Fitting a nanobody to a helical face of an ATP-cone protein

How does a binder cover a nonpolar patch while satisfying the charges around it? That is the problem at this site on an ATP-cone domain-containing protein from Candidatus Saccharibacteria. Alanines, a leucine and a tyrosine offer surface for packing, while nearby glutamates and a lysine need water or polar partners. Every structure and binding effect described here is computed rather than measured.

Target sequence: MMVVVTDVIKQYHRRRSSQPYDPEKLAASIYATCLSLHTPARQAELTAKQVSDNVSLWLQDKAEVTSEDLRQRAASALNALHPEAAYLYRHHNVIM

Starting nanobody (VHH): EVQLVESGGGLVQAGGSLRLSCVASGITSSLSFMAWYRQPPGNERDWVATIVGDLKFYADSVKGRFTVSRDNAKNTLYLQMNSLEPEDTATYYCWDMWRQIWGQGTLVTVSS

Structure prediction before any mutation:
């Protein structure tokens, strides 16, 4: 599935760079968030994969999303598995 | 089919260094979600290091001595191991976390 992710840019009338959705990159962000909270490596791996799979399913009927929409959906999916990581992920935009 | 092949293992004296390589073959987009594990003789596999994007994570027992890195042009993951100790003796495996594929392993033996 080829979904385009659009970044929001400060200059309102010039809103984009855009890139294809990369589920592996999302999984990497979730994994790093979990490890920063000292989650065991195997649990972090499984959590990251499950969140990525959930987001990919959610994207099936979409052609384009913003990076913020993507992040909020991933945080919601993560919250079912690891609420503390979801809080950190939702409020920390260095890991994307 | 994607395959991972480790190399660079061998016998080394305590205090020495080795660099392990893990070459990926088959169709792959990147090595952005990869880890090293090791299995000491008679024990379970233990996590050693992870590379995800630009971020690197290490088990406490190897911090400051081991460095994981990646060369995407060569589809190769590296583990630089310095200041080796006898306790580092193990078979070392690379692990593709996204594709869930283990390499065959390379044996490292550290003698005192």
């Amino acid at each position: 599935m080829m979904v385009v992710v659009t970044d929001v840019i400060k200059q309102y009338h010039r809103r984009r760079s855009s890139q294809p959705y990369d589920p592996e990159k999302l999984a990497a962000s979730i994994y790093a968030t979990c490890l920063s909270l000292h989650t065991p490596a195997r649990q972090a791996e499984l959590t990251a994969k499950q969140v990525s799979d959930n987001v990919s399913l959610w994207l099936q009927d979409k052609a384009e999303v913003t990076s913020e929409d993507l992040r909020q959906r991933a945080a919601s999916a993560l919250n079912a598995l690891h609420p503390e990581a979801a809080y950190l992920y939702r409020h920390h935009n260095v890991i994307m | 089919e994607v395959q991972l092949v480790e190399s660079g293992g061998g016998l080394v004296q305590a205090g020495g260094s080795l660099r392990l390589s893990c070459v990926a073959s088959g169709i792959t987009s990147s090595l952005s979600f990869m880890a090293w594990y090791r299995q000491p003789p008679g024990n379970e596999r233990d996590w050693v290091a992870t590379i995800v994007g630009d971020l690197k994570f290490y088990a406490d027992s190897v911090k400051g001595r081991f460095t994981v890195s990646r060369d995407n042009a060569k589809n190769t993951l590296y583990l630089q191991m310095n200041s080796l100790e006898p306790e580092d003796t193990a078979t070392y495996y690379c692990w593709d976390m996204w594709r869930q594929i283990w390499g065959q392993g390379t044996l490292v033996t550290v003698s005192s």

Residues are numbered sequentially along each chain, with no antibody numbering scheme. At the start, the binder's CDR1 lays Phe33 across target Glu24, Ala27, Ala28 and Tyr31, CDR2 covers the target helix from Ala28 to Leu35, and CDR3 reaches target Pro23, Glu45 and Lys49. Each step mutates the incumbent, the best binder so far, and is judged against it.

What does M97R do in CDR3? Predicted binding is greatly reduced. The binder's Met97 rests against target Tyr31 and Glu45. Arginine might seem a natural partner for the glutamate, but the variant cannot be placed reliably, perhaps because a long, charged side chain fits poorly here.

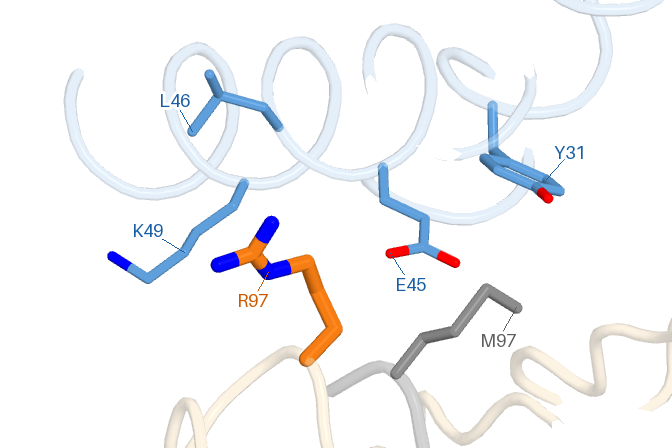
M97R is shown with the old side chain in gray, the new one in orange, and target Tyr31, Glu45 and Lys49 in blue. Here and below, any dashes link polar atoms that lie close in one sampled model; only those that persist from model to model count as bonds in the text.

How do F33Y in CDR1 and V52I in CDR2 fare together? The pair underperforms badly in silico. Both original binder residues touch target Ala28 and Tyr31, and adding a hydroxyl to one and a carbon to the other leaves no dependable model of the complex. Crowding is plausible, though neither mutation can be singled out.

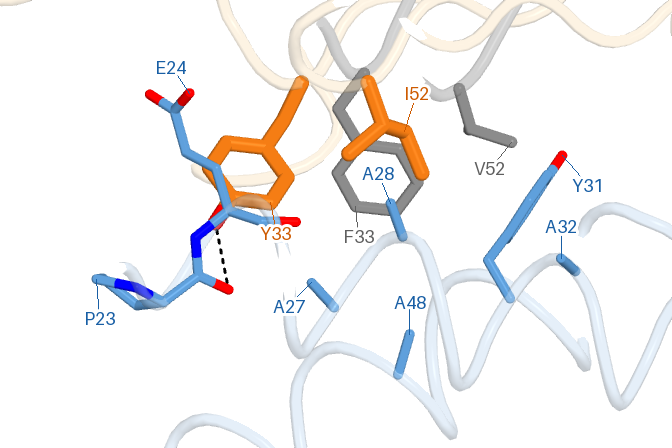
F33Y and V52I appear with target Ala27, Ala28, Tyr31 and Ala32.

What follows from F57R in CDR2 with R99S in CDR3? The variant is predicted to bind far more weakly. In the incumbent, Phe57 covers target Ala32 and Leu35, while Arg99 only grazes target Glu24. The new contacts are uncertain, so the cost could lie in putting charge on a nonpolar patch, removing it near a glutamate, or both.

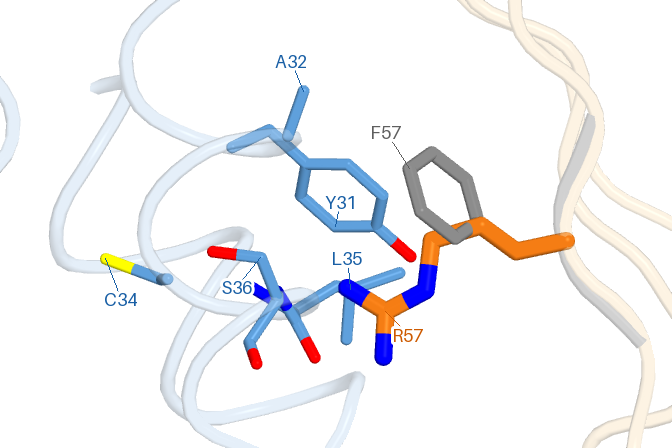
F57R is laid onto the earlier design's pose, beside target Ala32, Leu35 and Ser36.

And T50M in CDR2? It is predicted to weaken binding sharply. The binder's Thr50 both leans on target Tyr31 and hydrogen-bonds to it. Methionine is longer and has no hydroxyl, which may be why no convincing bound arrangement emerges.

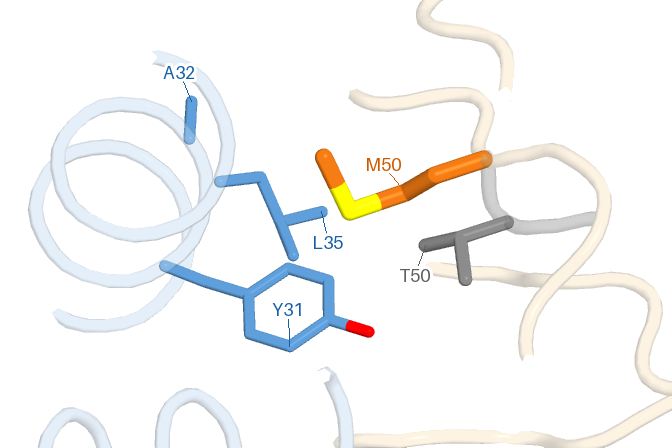
T50M is seen with target Tyr31, Ala32 and Leu35.

What is the effect of F57V? Predicted binding is reduced. Valine keeps the contact with target Leu35 but loses Ala32, probably for lack of reach. The binder shifts, so its Phe33 gains target Glu45 and Ala48 while CDR3 gives up some packing on target Pro23, Tyr31 and Glu45.

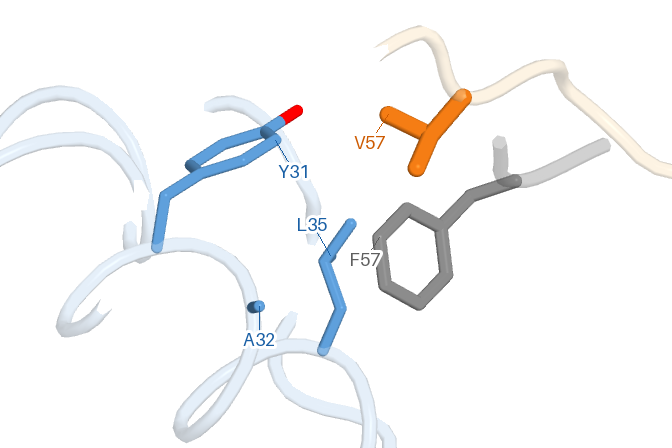
Target Tyr31, Ala32 and Leu35 are drawn around F57V.

How does S32N in CDR1 compare? It underperforms in silico. The binder's Ser32 hydrogen-bonds to target Glu24, whereas asparagine bonds to the backbone of target His92 in a shifted pose. Binder Trp98 comes away from target Lys49 and Ser52, and binder Trp95 loses packing on target Glu45, which may outweigh the new bond.

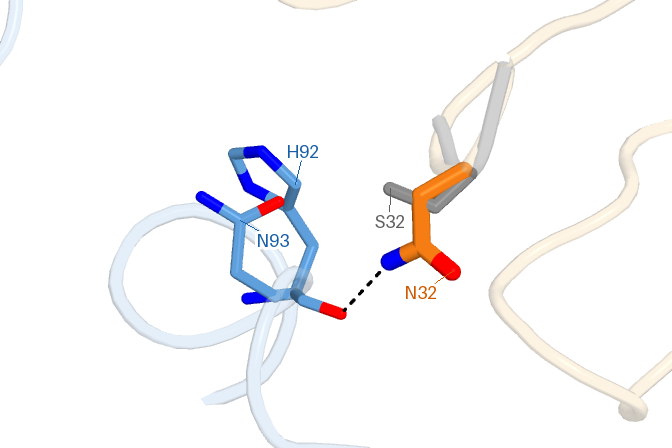
S32N is shown near target His92 and Asn93, with the old binder laid onto the new pose.

What happens with W98R in CDR3? Predicted binding is severely reduced. The binder's Trp98 spans target Pro23, Glu24, Ala27, Lys49 and Ser52, and the arginine variant finds no trustworthy placement. A flexible cation is probably a poor substitute for that broad, flat ring.

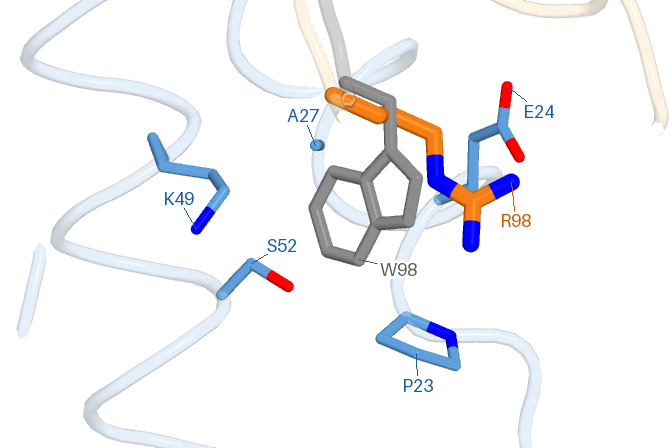
W98R is overlaid on the earlier design's pose, with target Pro23, Glu24, Ala27, Lys49 and Ser52.

Where does M97H lead? This variant is predicted to bind more weakly. Histidine stays against target Glu45 but exchanges Tyr31 for Lys49, which binder Trp98 no longer touches. The binder's framework Tyr37 gains a hydrogen bond to target Glu45, apparently too little to compensate.

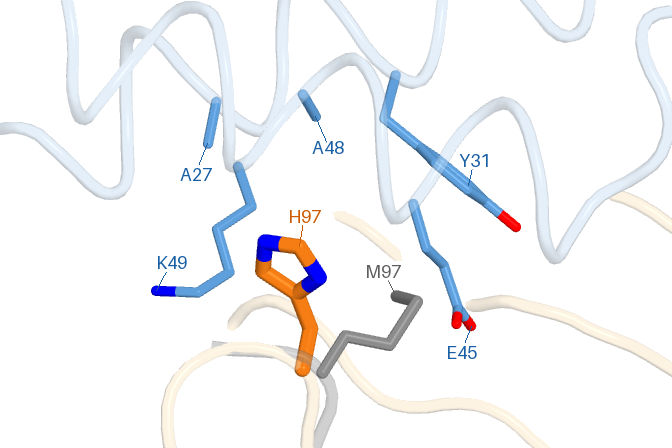
M97H appears among target Tyr31, Glu45 and Lys49.

What about T50S? Predicted binding is improved, and this variant becomes the incumbent. Serine keeps both the hydrogen bond and the packing with target Tyr31, so the contacts do not explain the gain. Shedding threonine's methyl group may let the hydroxyl settle more comfortably.

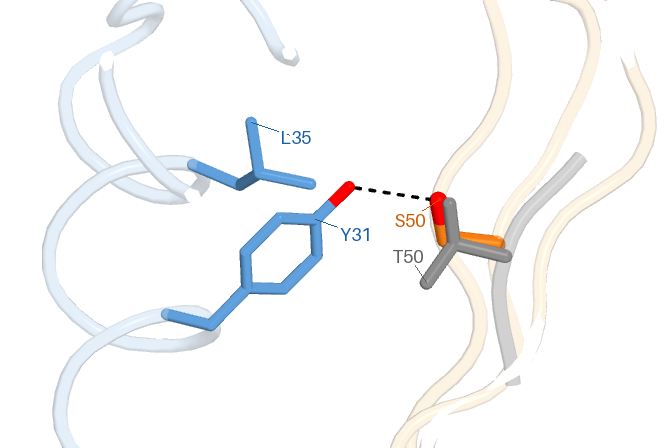
T50S is drawn beside target Tyr31 and Leu35.

How does a step combining S32V and S50T turn out? It underperforms by a wide margin in silico. Binder Val32 cannot make serine's hydrogen bond to target Glu24 and hardly meets it. Binder Thr50 still bonds to target Tyr31 but reverses the previous mutation, and the framework's Trp47 loses target Leu35. Both changes may contribute.

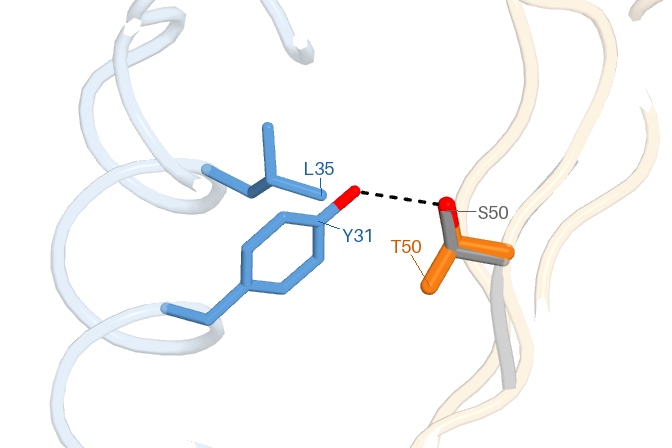
S50T is shown with target Tyr31 and Leu35.

What does S50G bring? It is predicted to weaken binding greatly. Glycine has no side chain to bond with or rest on target Tyr31, a likely cause of the drop in this design. Binder Trp47 also loses target Leu35, although binder Tyr37 gains a hydrogen bond to target Glu45.

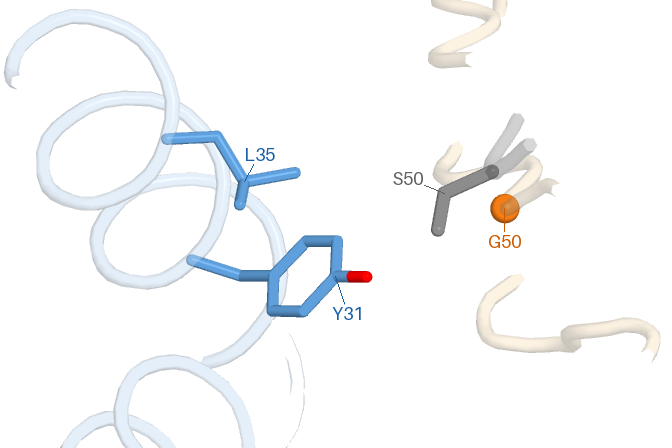
Target Tyr31 and Leu35 are drawn next to S50G.

What does F57V do now that the binder carries Ser50? Predicted binding is strongly reduced. Valine again holds target Leu35 and lets go of Ala32. Binder Leu55 picks up that alanine and binder Trp98 hydrogen-bonds to target Glu24, yet these contacts seem not to replace the phenyl ring.

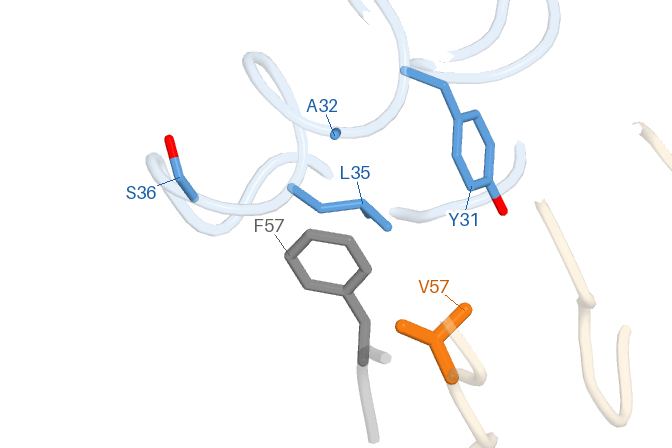
F57V appears with target Tyr31, Ala32, Leu35 and Ser36.

What comes of G53A in CDR2 together with M97V? The pair outperforms the incumbent in silico and is carried forward. Binder Ala53 brushes target Glu24 and Ala28, where glycine made no lasting contact, and binder Val97 keeps target Glu45 while releasing Tyr31. The binder's Phe33 and Tyr37 now pack against that glutamate in place of its Trp95, with Tyr37 adding a hydrogen bond. Compact valine may make room for this, but the mutations are not tested apart.

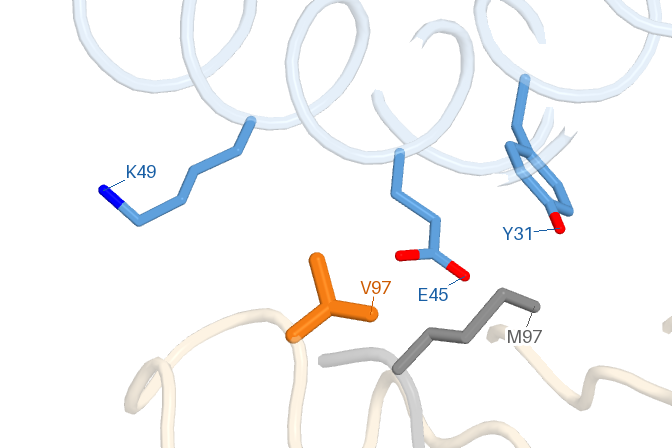
M97V is seen with target Tyr31, Glu45 and Lys49.

How about A35T in CDR1? Predicted binding is essentially unchanged, so the incumbent stays. The binder's Ala35 scarcely reaches target Glu45, while threonine packs against it and forms a hydrogen bond. That bond may only repay the cost of stripping water from the polar groups.

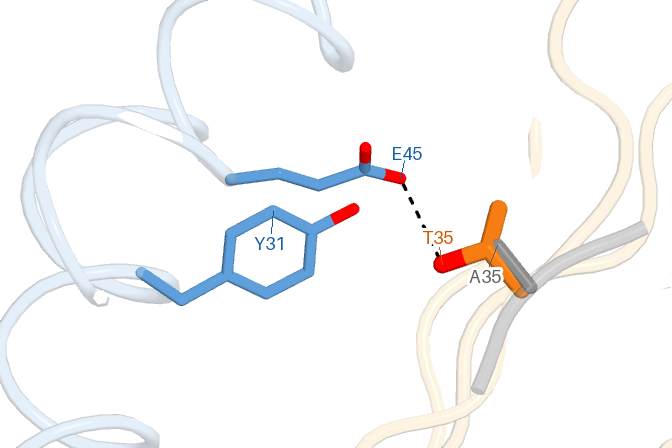
A35T is shown beside target Tyr31 and Glu45.

What results from pairing F33Y with F57W? The variant is predicted to bind much more weakly. Binder Phe33 touches target Ala27, Tyr31, Glu45 and Ala48, of which tyrosine retains only Ala27. Binder Trp57 keeps target Ala32 and Leu35 but loses Tyr31. The larger rings seem to fit less well, though their separate effects are unknown.

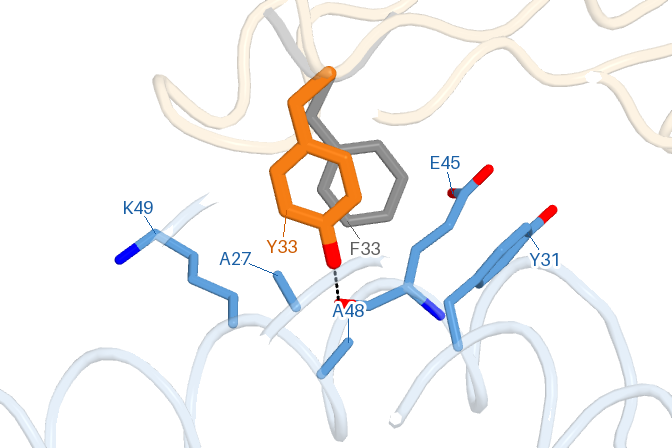
F33Y is drawn with target Ala27, Tyr31, Glu45 and Ala48.

And S50G combined with Q100H in CDR3? Predicted binding stays about level, and neither mutation is kept. Binder Gly50 loses the hydrogen bond to target Tyr31, and binder His100 loses glutamine's contact with target Lys49. This time, however, the binder's Trp47 hydrogen-bonds to the tyrosine and its Val52 packs against it. That may explain why glycine is tolerated here, whether through Q100H or the incumbent's Ala53 and Val97.

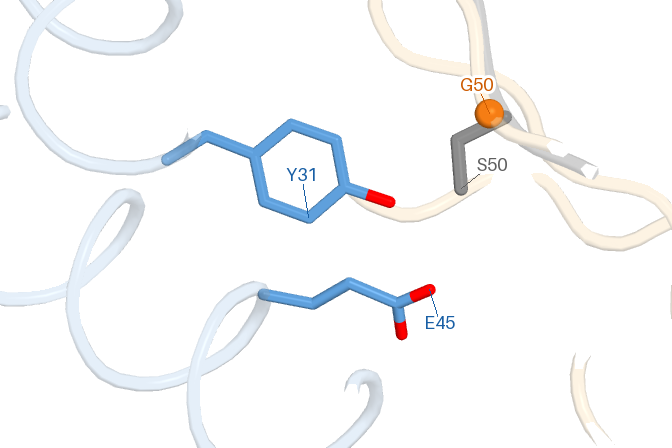
S50G appears with target Tyr31 and Glu45.

What does S32K do? It is predicted to strengthen binding and gives a new incumbent. Binder Ser32 lies against target Glu24, but lysine forms no persistent contact, so a salt bridge cannot be credited. The pose moves: binder Phe33 gains target Ala28 and binder Val52 gains target Tyr31 and Ala32, while some packing on target Glu45 is lost and binder Phe57 leaves target Tyr31. This reseating, or longer-range attraction to the glutamates, may account for the result.

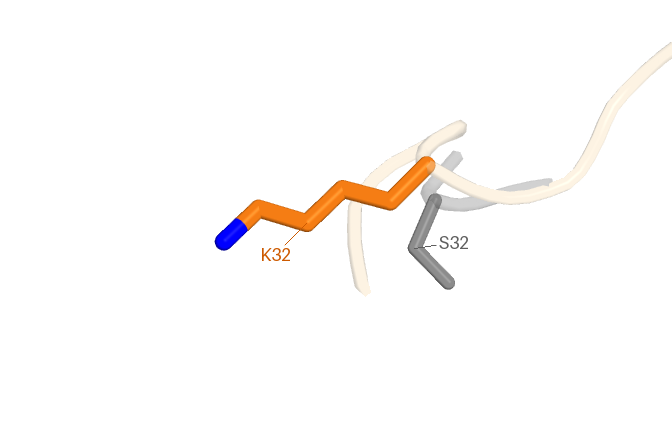
S32K is shown with the old binder laid onto the new pose and no target residue near enough to draw.

That variant is the best overall. It carries S32K, T50S, G53A and M97V, has a confidently modelled interface, and is predicted to bind far more tightly than the starting nanobody.

Final sequence: EVQLVESGGGLVQAGGSLRLSCVASGITSSLKFMAWYRQPPGNERDWVASIVADLKFYADSVKGRFTVSRDNAKNTLYLQMNSLEPEDTATYYCWDVWRQIWGQGTLVTVSS

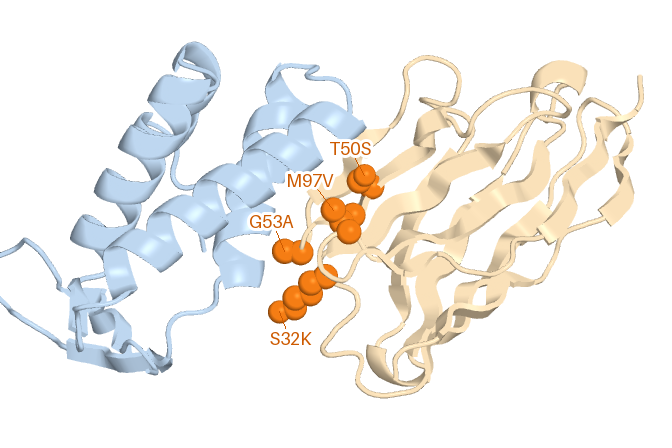
The whole final complex has the target in pale blue and the binder in pale orange, with orange spheres for side chains that differ from the start.

What, then, does this target want from a binder? The predictions favor closely fitted nonpolar cover. The binder's Phe33 lies over target Ala27, Ala28 and Tyr31, its Val52 over target Ala28, Tyr31 and Ala32, and its Phe57 over target Ala32, Leu35 and Ser36. Its Trp98 spreads across target Pro23, Glu24, Ala27 and Ser52, and its Trp47 meets target Ala41.

For the polar groups, they favor a small hydroxyl side chain at binder position 50 to bond with target Tyr31. Target Glu45 takes hydrogen bonds from the binder's Tyr37 and Trp95, with compact Val97 alongside, a residue favored in combination with Ala53. Target Glu24 forms a salt bridge with binder Arg99, despite the like charge of binder Asp96 nearby. Lysine is favored at binder position 32 even without a direct partner.

The predictions argue against methionine at binder position 50, arginine or histidine at 97, arginine at 98, asparagine at 32 and valine at 57. Combinations that enlarge the residues at 33, 52 and 57 also fare poorly, and glycine at 50 appears tolerable only when neighbors take over the contact with target Tyr31. On this surface, an added hydrogen bond alone is no assurance of tighter predicted binding.